# Nanobody variants against an isopropylmalate dehydratase subunit

The target is the small subunit of 3-isopropylmalate dehydratase from Pyrococcus horikoshii.

Target sequence: MITTGKVWKFGDDISTDEITPGRYNLTKDPKELAKIAFIEVRPDFARNVRPGDVVVAGKNFGIGSSRESAALALKALGIAGVIAESFGRIFYRNAINIGIPLLLGKTEGLKDGDLVTVNWETGEVRKGDEILMFEPLEDFLLEIVREGGILEYIRRRGDLCIR

Starting nanobody, numbered sequentially along the chain: QLQLVETGGGLVKPGGSLRLSCVVSGFPIFVYSFAWVRQAPGKELEWVSTIHGLYEITYYEDSVRGRFTISTDNAKNTLYLQMSSLKPEDTAVYYCARQYRDRSTGTYVFDPWGQGTQVTVSS

Predicted complex (target, then binder):
Amino acid sequence: MITTGKVWKFGDDISTDEITPGRYNLTKDPKELAKIAFIEVRPDFARNVRPGDVVVAGKNFGIGSSRESAALALKALGIAGVIAESFGRIFYRNAINIGIPLLLGKTEGLKDGDLVTVNWETGEVRKGDEILMFEPLEDFLLEIVREGGILEYIRRRGDLCIR
Amino acid sequence: QLQLVETGGGLVKPGGSLRLSCVVSGFPIFVYSFAWVRQAPGKELEWVSTIHGLYEITYYEDSVRGRFTISTDNAKNTLYLQMSSLKPEDTAVYYCARQYRDRSTGTYVFDPWGQGTQVTVSS
């Protein structure tokens, strides 16, 4: 899983409500959720993001209690994955459940607008001649992402069995 | 850097209970899988239990199933092993460790390890 795209950089403590604001979030339709992604904190995002682009953030990306809408919106926009120093647990699970790969690590070396090539399996991020290393998903979680999410994984394997 | 520290060991009579704790630092525990592994005096390491952090799927060695419970507390970033109905055969140093699958060999690897905590079950 190798993708090339533009970095959209955010800060710390980005809540699920900041990703998909509750006052707009009256639907589970992915197309409608995509239109409202970050609409209050970065209104140009949904208009300008392209498939293969990468969300990069600091600490606690996706915090708060939420439905799966934040992860659904990002997937509908074709976001290749998310790189953050840390994640809210509920967002992390929701992202994996629908096949969005995640990387963990310090993100100071990635700037807004950077063009990067990301290997989501190894955690290697290439920016020009520079290589940054992030912590990749464990093998079990990576298999779920490769299958496109937990429902597709279970459908092909018949159950959720980790070994 | 991922670090693990065990506490909660001690002396307990047969039939008694103990709860071991493993405080994890460096990464949230829900991103990894963790195991308890024990070593009795003069014996090889024996896998006891595993939890896969994100989905909290648990597995147990046959000899402890029904007596031991592995769990996590995400708020404290801490792994637990609740032990009950303890037997003299459970006497060992108990380690917590990160468990992962080596992609090249397909085998499980335990790394890093905590320093261990002694559990002694005797009259």

None of these binders has been made or assayed; all structures and effects on binding are computed predictions.

## Trial 1: V31->M, Y55->F and I57->L

With V31->M in CDR1 and Y55->F and I57->L in CDR2, the nanobody is predicted to bind worse. Binder Y55 lies against target R93 and the nonpolar F140, L141, I144, I150 and L160, and hydrogen-bonds to target N97. Phenylalanine lacks the hydroxyl, loses that bond and touches less of the patch. Binder M31 keeps target L104 but loses Y92, while binder L57 adds target F140 to its contact with L160. The lost bond and packing are plausible costs, although the edits cannot be judged separately. The starting design is retained.

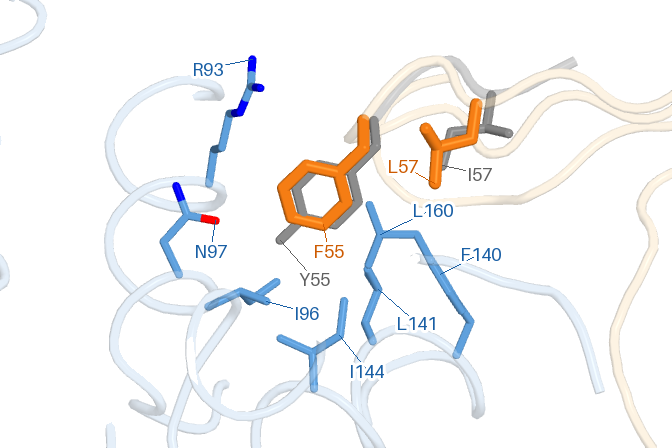
Y55->F and I57->L near target N97, F140 and L160, with old side chains in gray, new ones in orange and target residues in blue. Dashes in these pictures mark polar contacts in a single prediction; the text follows the consensus of the predictions, so the two can differ.

## Trial 2: V31->H, Y32->F and H52->Q

The combination of V31->H and Y32->F in CDR1 with H52->Q in CDR2 is favored by the calculation. Where binder H52 rests on target I162, its replacement touches target F140 and hydrogen-bonds to E138, a natural pairing of amide and carboxylate. Binder H31 keeps the valine's partners. Binder F32 still touches target E135 but cannot hydrogen-bond to it, and binder R98 loses its salt bridge to target E138. The glutamine's new bond may outweigh these losses. All three edits are carried forward.

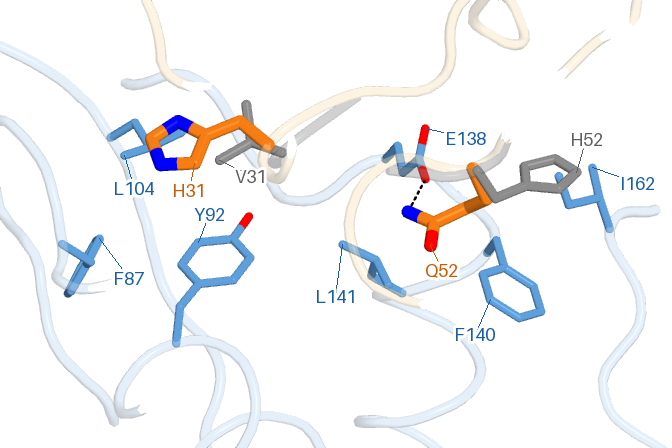
V31->H and H52->Q with target Y92, L104, E138, F140 and I162.

## Trial 3: Q52->I, Y55->W and Y108->Q

After Q52->I and Y55->W in CDR2 and Y108->Q in CDR3, predicted affinity is far lower. The nanobody cannot be placed reliably, so its new contacts are unknown. Isoleucine cannot reproduce the bond from binder Q52 to target E138, and tryptophan may fit poorly where binder Y55 meets target N97. Binder Y108 has no consistent contact in the best design so far, which remains that of trial 2.

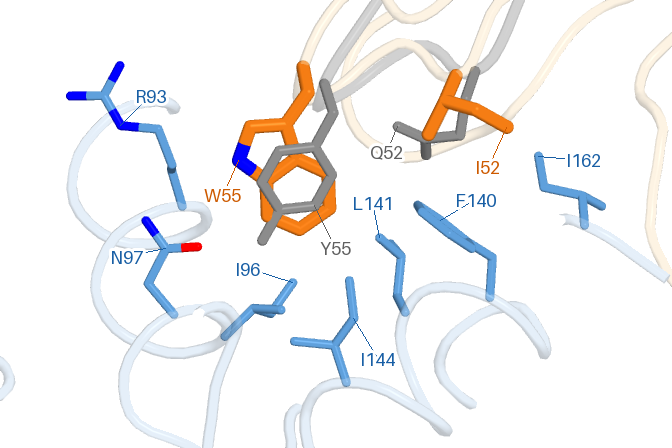
Y55->W and Q52->I with target R93, N97, F140 and I162.

## Trial 4: Q52->M, I57->R and Y108->M

When Q52->M, I57->R and Y108->M are combined, the modelled interface deteriorates sharply. Binder M52 touches target F140 and I162 but gives up the hydrogen bond to E138. Binder R57 leaves target F140 and bonds to the backbone of L160, while binder M108 finds no lasting partner. CDR1 gains contacts with target S86 and G88, yet binder L54 loses target L141 and framework N74 loses target R89. This suggests a shift to a poorer fit, and the edits are discarded.

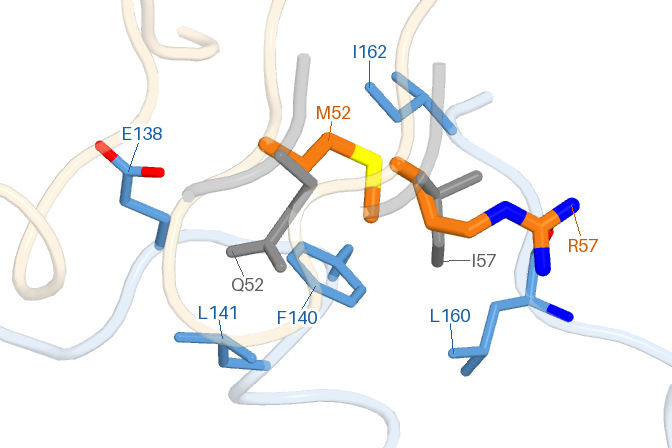
Q52->M and I57->R beside target E138, F140, L160 and I162.

## Trial 5: I57->M, R98->K and Y108->W

A variant carrying I57->M in CDR2 with R98->K and Y108->W in CDR3 is disfavored by the calculation. Binder M57 keeps target F140 and adds L160, binder K98 preserves the salt bridge to target E135, and binder W108 reaches target I162 and R163. Since contacts are kept or gained, they do not explain the result. The trial 2 design stands.

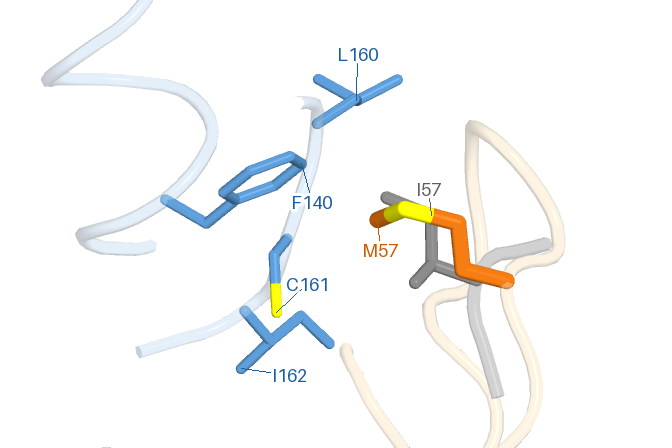
I57->M with target F140, L160, C161 and I162.

## Trial 6: F30->I

The single CDR1 edit F30->I makes predicted affinity much lower. Either side chain touches R89 and Y92 on a target helix, but branched isoleucine offers no flat ring to lay against arginine and tyrosine. Binder F32 also loses target E135, and binder Q52 loses its bond to target E138, despite added packing elsewhere. The ring may therefore help seat both CDR1 and CDR2. Phenylalanine stays.

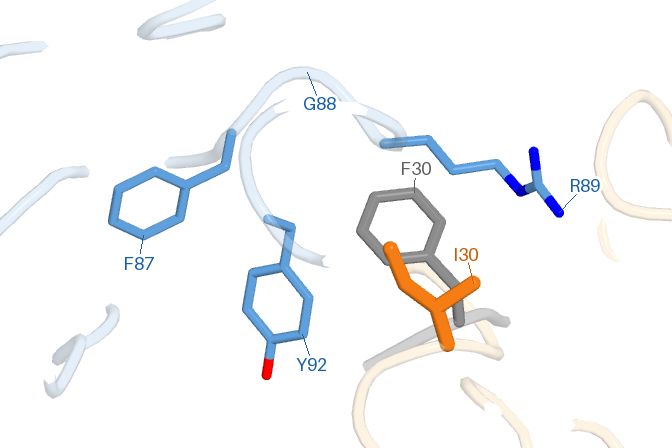
F30->I beside target F87, G88, R89 and Y92.

## Trial 7: Y55->P and I57->P

With Y55->P and I57->P, the nanobody is predicted to bind far worse. No dependable bound arrangement emerges. The edits remove the tyrosine that bonds to target N97 and the isoleucine that rests on target F140. Proline also restricts the backbone and may distort CDR2. Neither edit is kept.

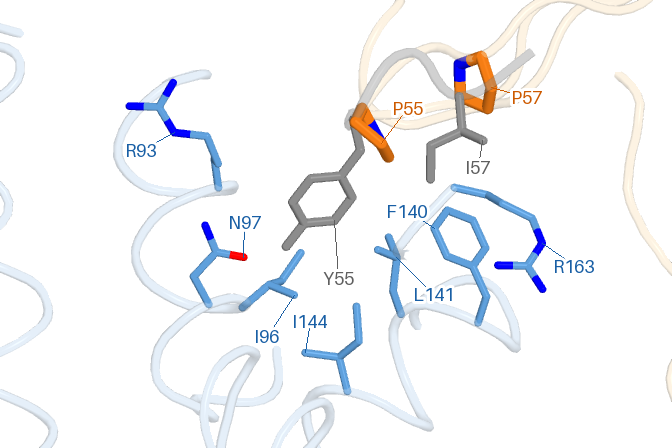
Y55->P and I57->P with target R93, N97, F140 and I144.

## Trial 8: I29->A and H31->V

Following I29->A and H31->V in CDR1, the modelled interface improves slightly. Binder position 29 has no persistent target contact in either form, and the restored V31 touches target Y92 and L104 just as histidine does. Nearby, binder F27 gains target E135, while binder Y55 gains target I150. A small adjustment of the loops could account for the benefit. This becomes the best design so far.

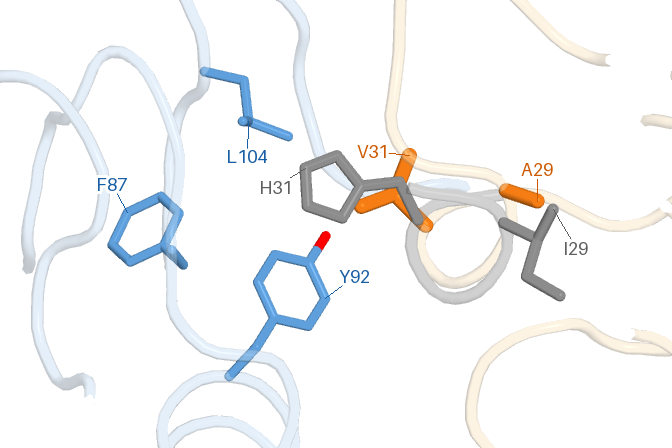
H31->V and I29->A with target F87, Y92 and L104.

## Trial 9: F30->L, V31->W and Y55->Q

Together, F30->L, V31->W and Y55->Q are strongly disfavored by the calculation. The resulting complex is too uncertain to read contacts from. The binder gives up the ring beside target R89 and Y92 and the ring covering the patch around target L141, while tryptophan may crowd the space by target L104. Any of these could contribute, and all three edits are dropped.

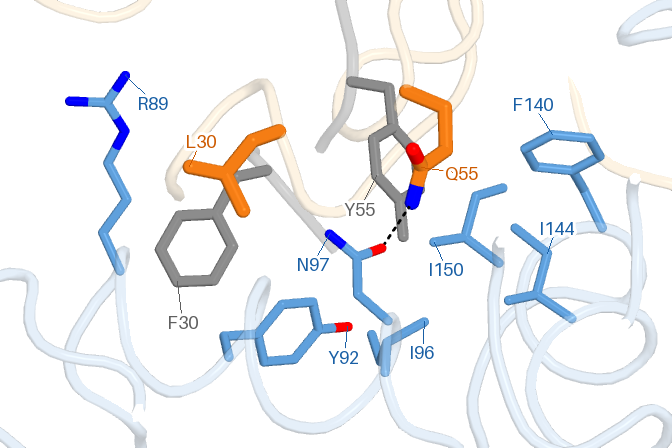
Y55->Q and F30->L with target R89, Y92, N97 and F140.

## Trial 10: E56->G

The CDR2 edit E56->G leaves predicted affinity about the same. Neither residue engages the target consistently, which may explain why the charge is dispensable. Binder R101 gains a hydrogen bond to the backbone of target R163, and target L104 exchanges binder V31 for binder F27. The edit is not adopted.

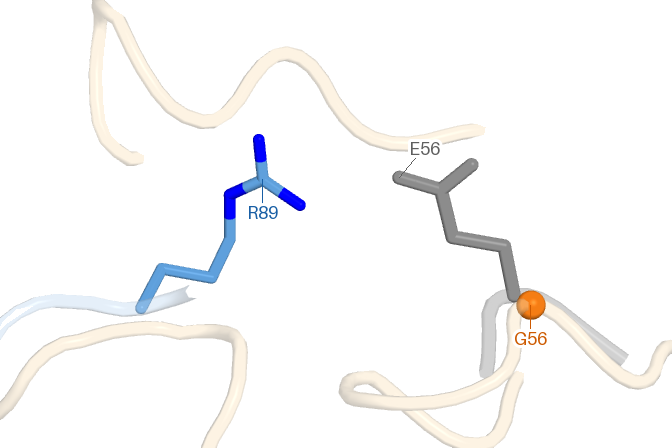
E56->G shown with target R89.

## Trial 11: F27->K and V31->L

With F27->K and V31->L in CDR1, the nanobody is predicted to bind about equally well. Lysine turns a packing contact with target E135 into a salt bridge, and leucine retains target Y92 and L104. Binder R101 gains a salt bridge to target D139, but CDR2 loses some packing against target I150, L160 and I162. Gains and losses may cancel, and the trial 8 design remains in place.

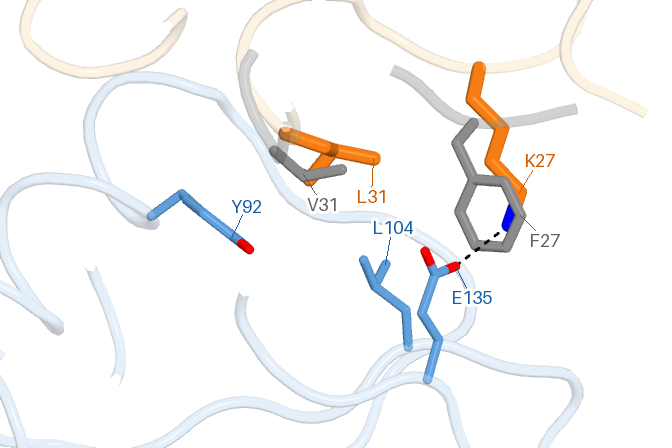
V31->L and F27->K near target Y92, L104 and E135.

## Trial 12: A29->I and F32->L

The CDR1 pair A29->I and F32->L is neither favored nor disfavored to any clear degree. Binder position 29 still has no regular partner. Binder L32 loses the ring's contact with target E135 and only grazes E138. The salt bridge from binder R98 to target E135 disappears as another forms from binder R101 to target D139, perhaps in compensation. The best design so far is unchanged.

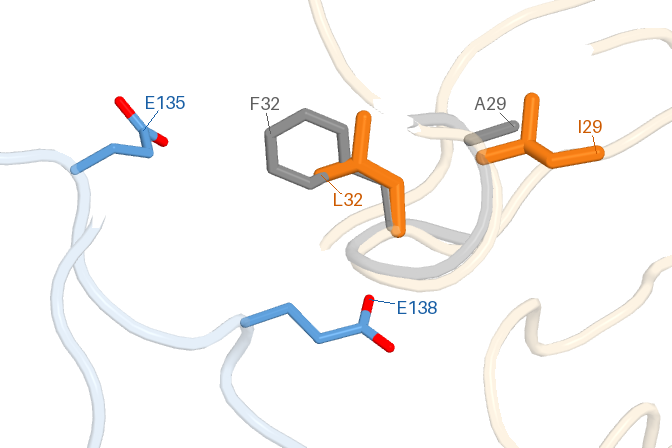
F32->L and A29->I with target E135 and E138.

## Trial 13: F30->E, R98->Y and R101->G

Combining F30->E in CDR1 with R98->Y and R101->G in CDR3 gives far lower predicted affinity. Without a trustworthy model of the complex, only the old contacts offer clues. The ring against target R89 and Y92 is gone, as is the positive charge paired with target E135. Binder R101 only brushes target D139, though glycine there could loosen the loop. The edits are set aside.

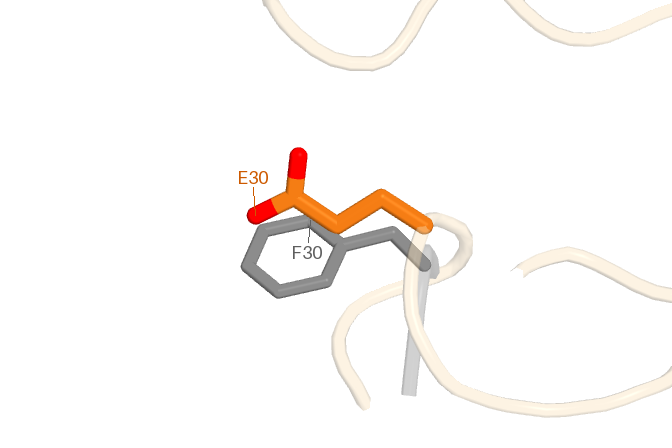
F30->E, with the old binder laid onto the new pose and no target residue close enough to draw.

## Trial 14: F34->W

With F34->W in CDR1, the nanobody is predicted to bind better. Neither aromatic residue makes sustained contact with the target, so the contacts do not explain the gain. This position usually points into the nanobody core, where a larger ring might support CDR1, but that is an inference. The edit is kept.

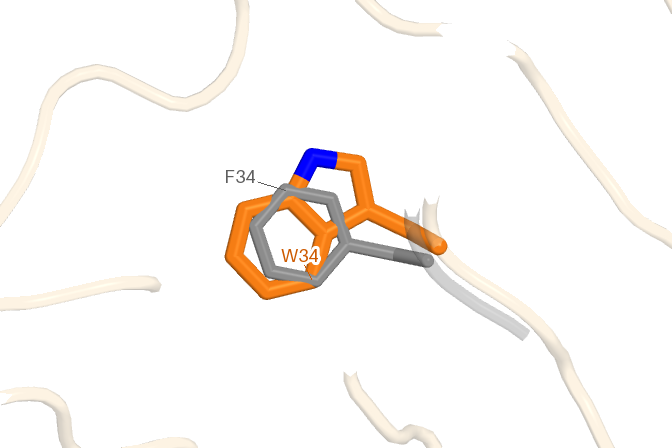
F34->W, with no target residue near enough to be shown.

## What the predictions favor

The trial 14 design is the best overall and is predicted to bind far better than the start, with a confidently modelled interface. It carries I29->A, Y32->F, F34->W and H52->Q; position 31 is back to valine.

Final sequence: QLQLVETGGGLVKPGGSLRLSCVVSGFPAFVFSWAWVRQAPGKELEWVSTIQGLYEITYYEDSVRGRFTISTDNAKNTLYLQMSSLKPEDTAVYYCARQYRDRSTGTYVFDPWGQGTQVTVSS

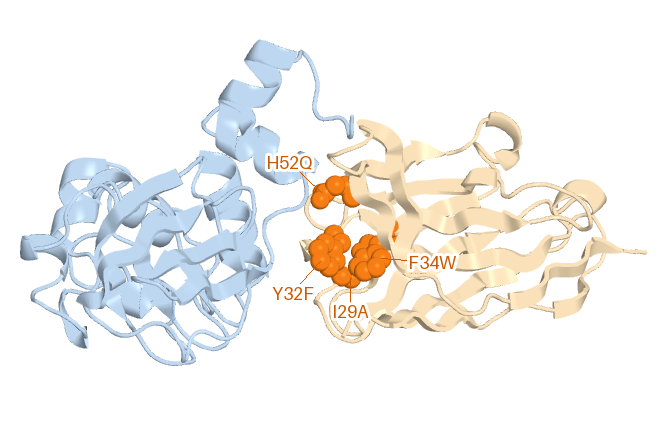
The whole final complex, with the target in pale blue, the binder in pale orange and side chains that differ from the start as orange spheres.

The predictions favor aromatic and nonpolar side chains against the target's helices. Binder F30, against target R89 and Y92, has the clearest support because a single edit tests it. Binder Y55 covers the patch around target F140, L141 and I144 while bonding to N97, flanked by binder L54 and I57. Every variant lacking this tyrosine is disfavored, although each has other edits too.

Polar partners serve the acidic residues in the favored design: binder S33 and Q52 hydrogen-bond to target E138, binder R98 pairs with target E135, and binder R103 with target D139. Binder Y59 and Y108 bond to the backbone at the target's C-terminus.

Elsewhere in the binder, the calculation prefers tryptophan to phenylalanine at 34 and tolerates some variety at 27, 29, 31, 32 and 56. It argues against replacing the ring at 30 and, on the evidence of combined edits, against nonpolar side chains at 52, prolines at 55 and 57, and giving up tyrosine at 55.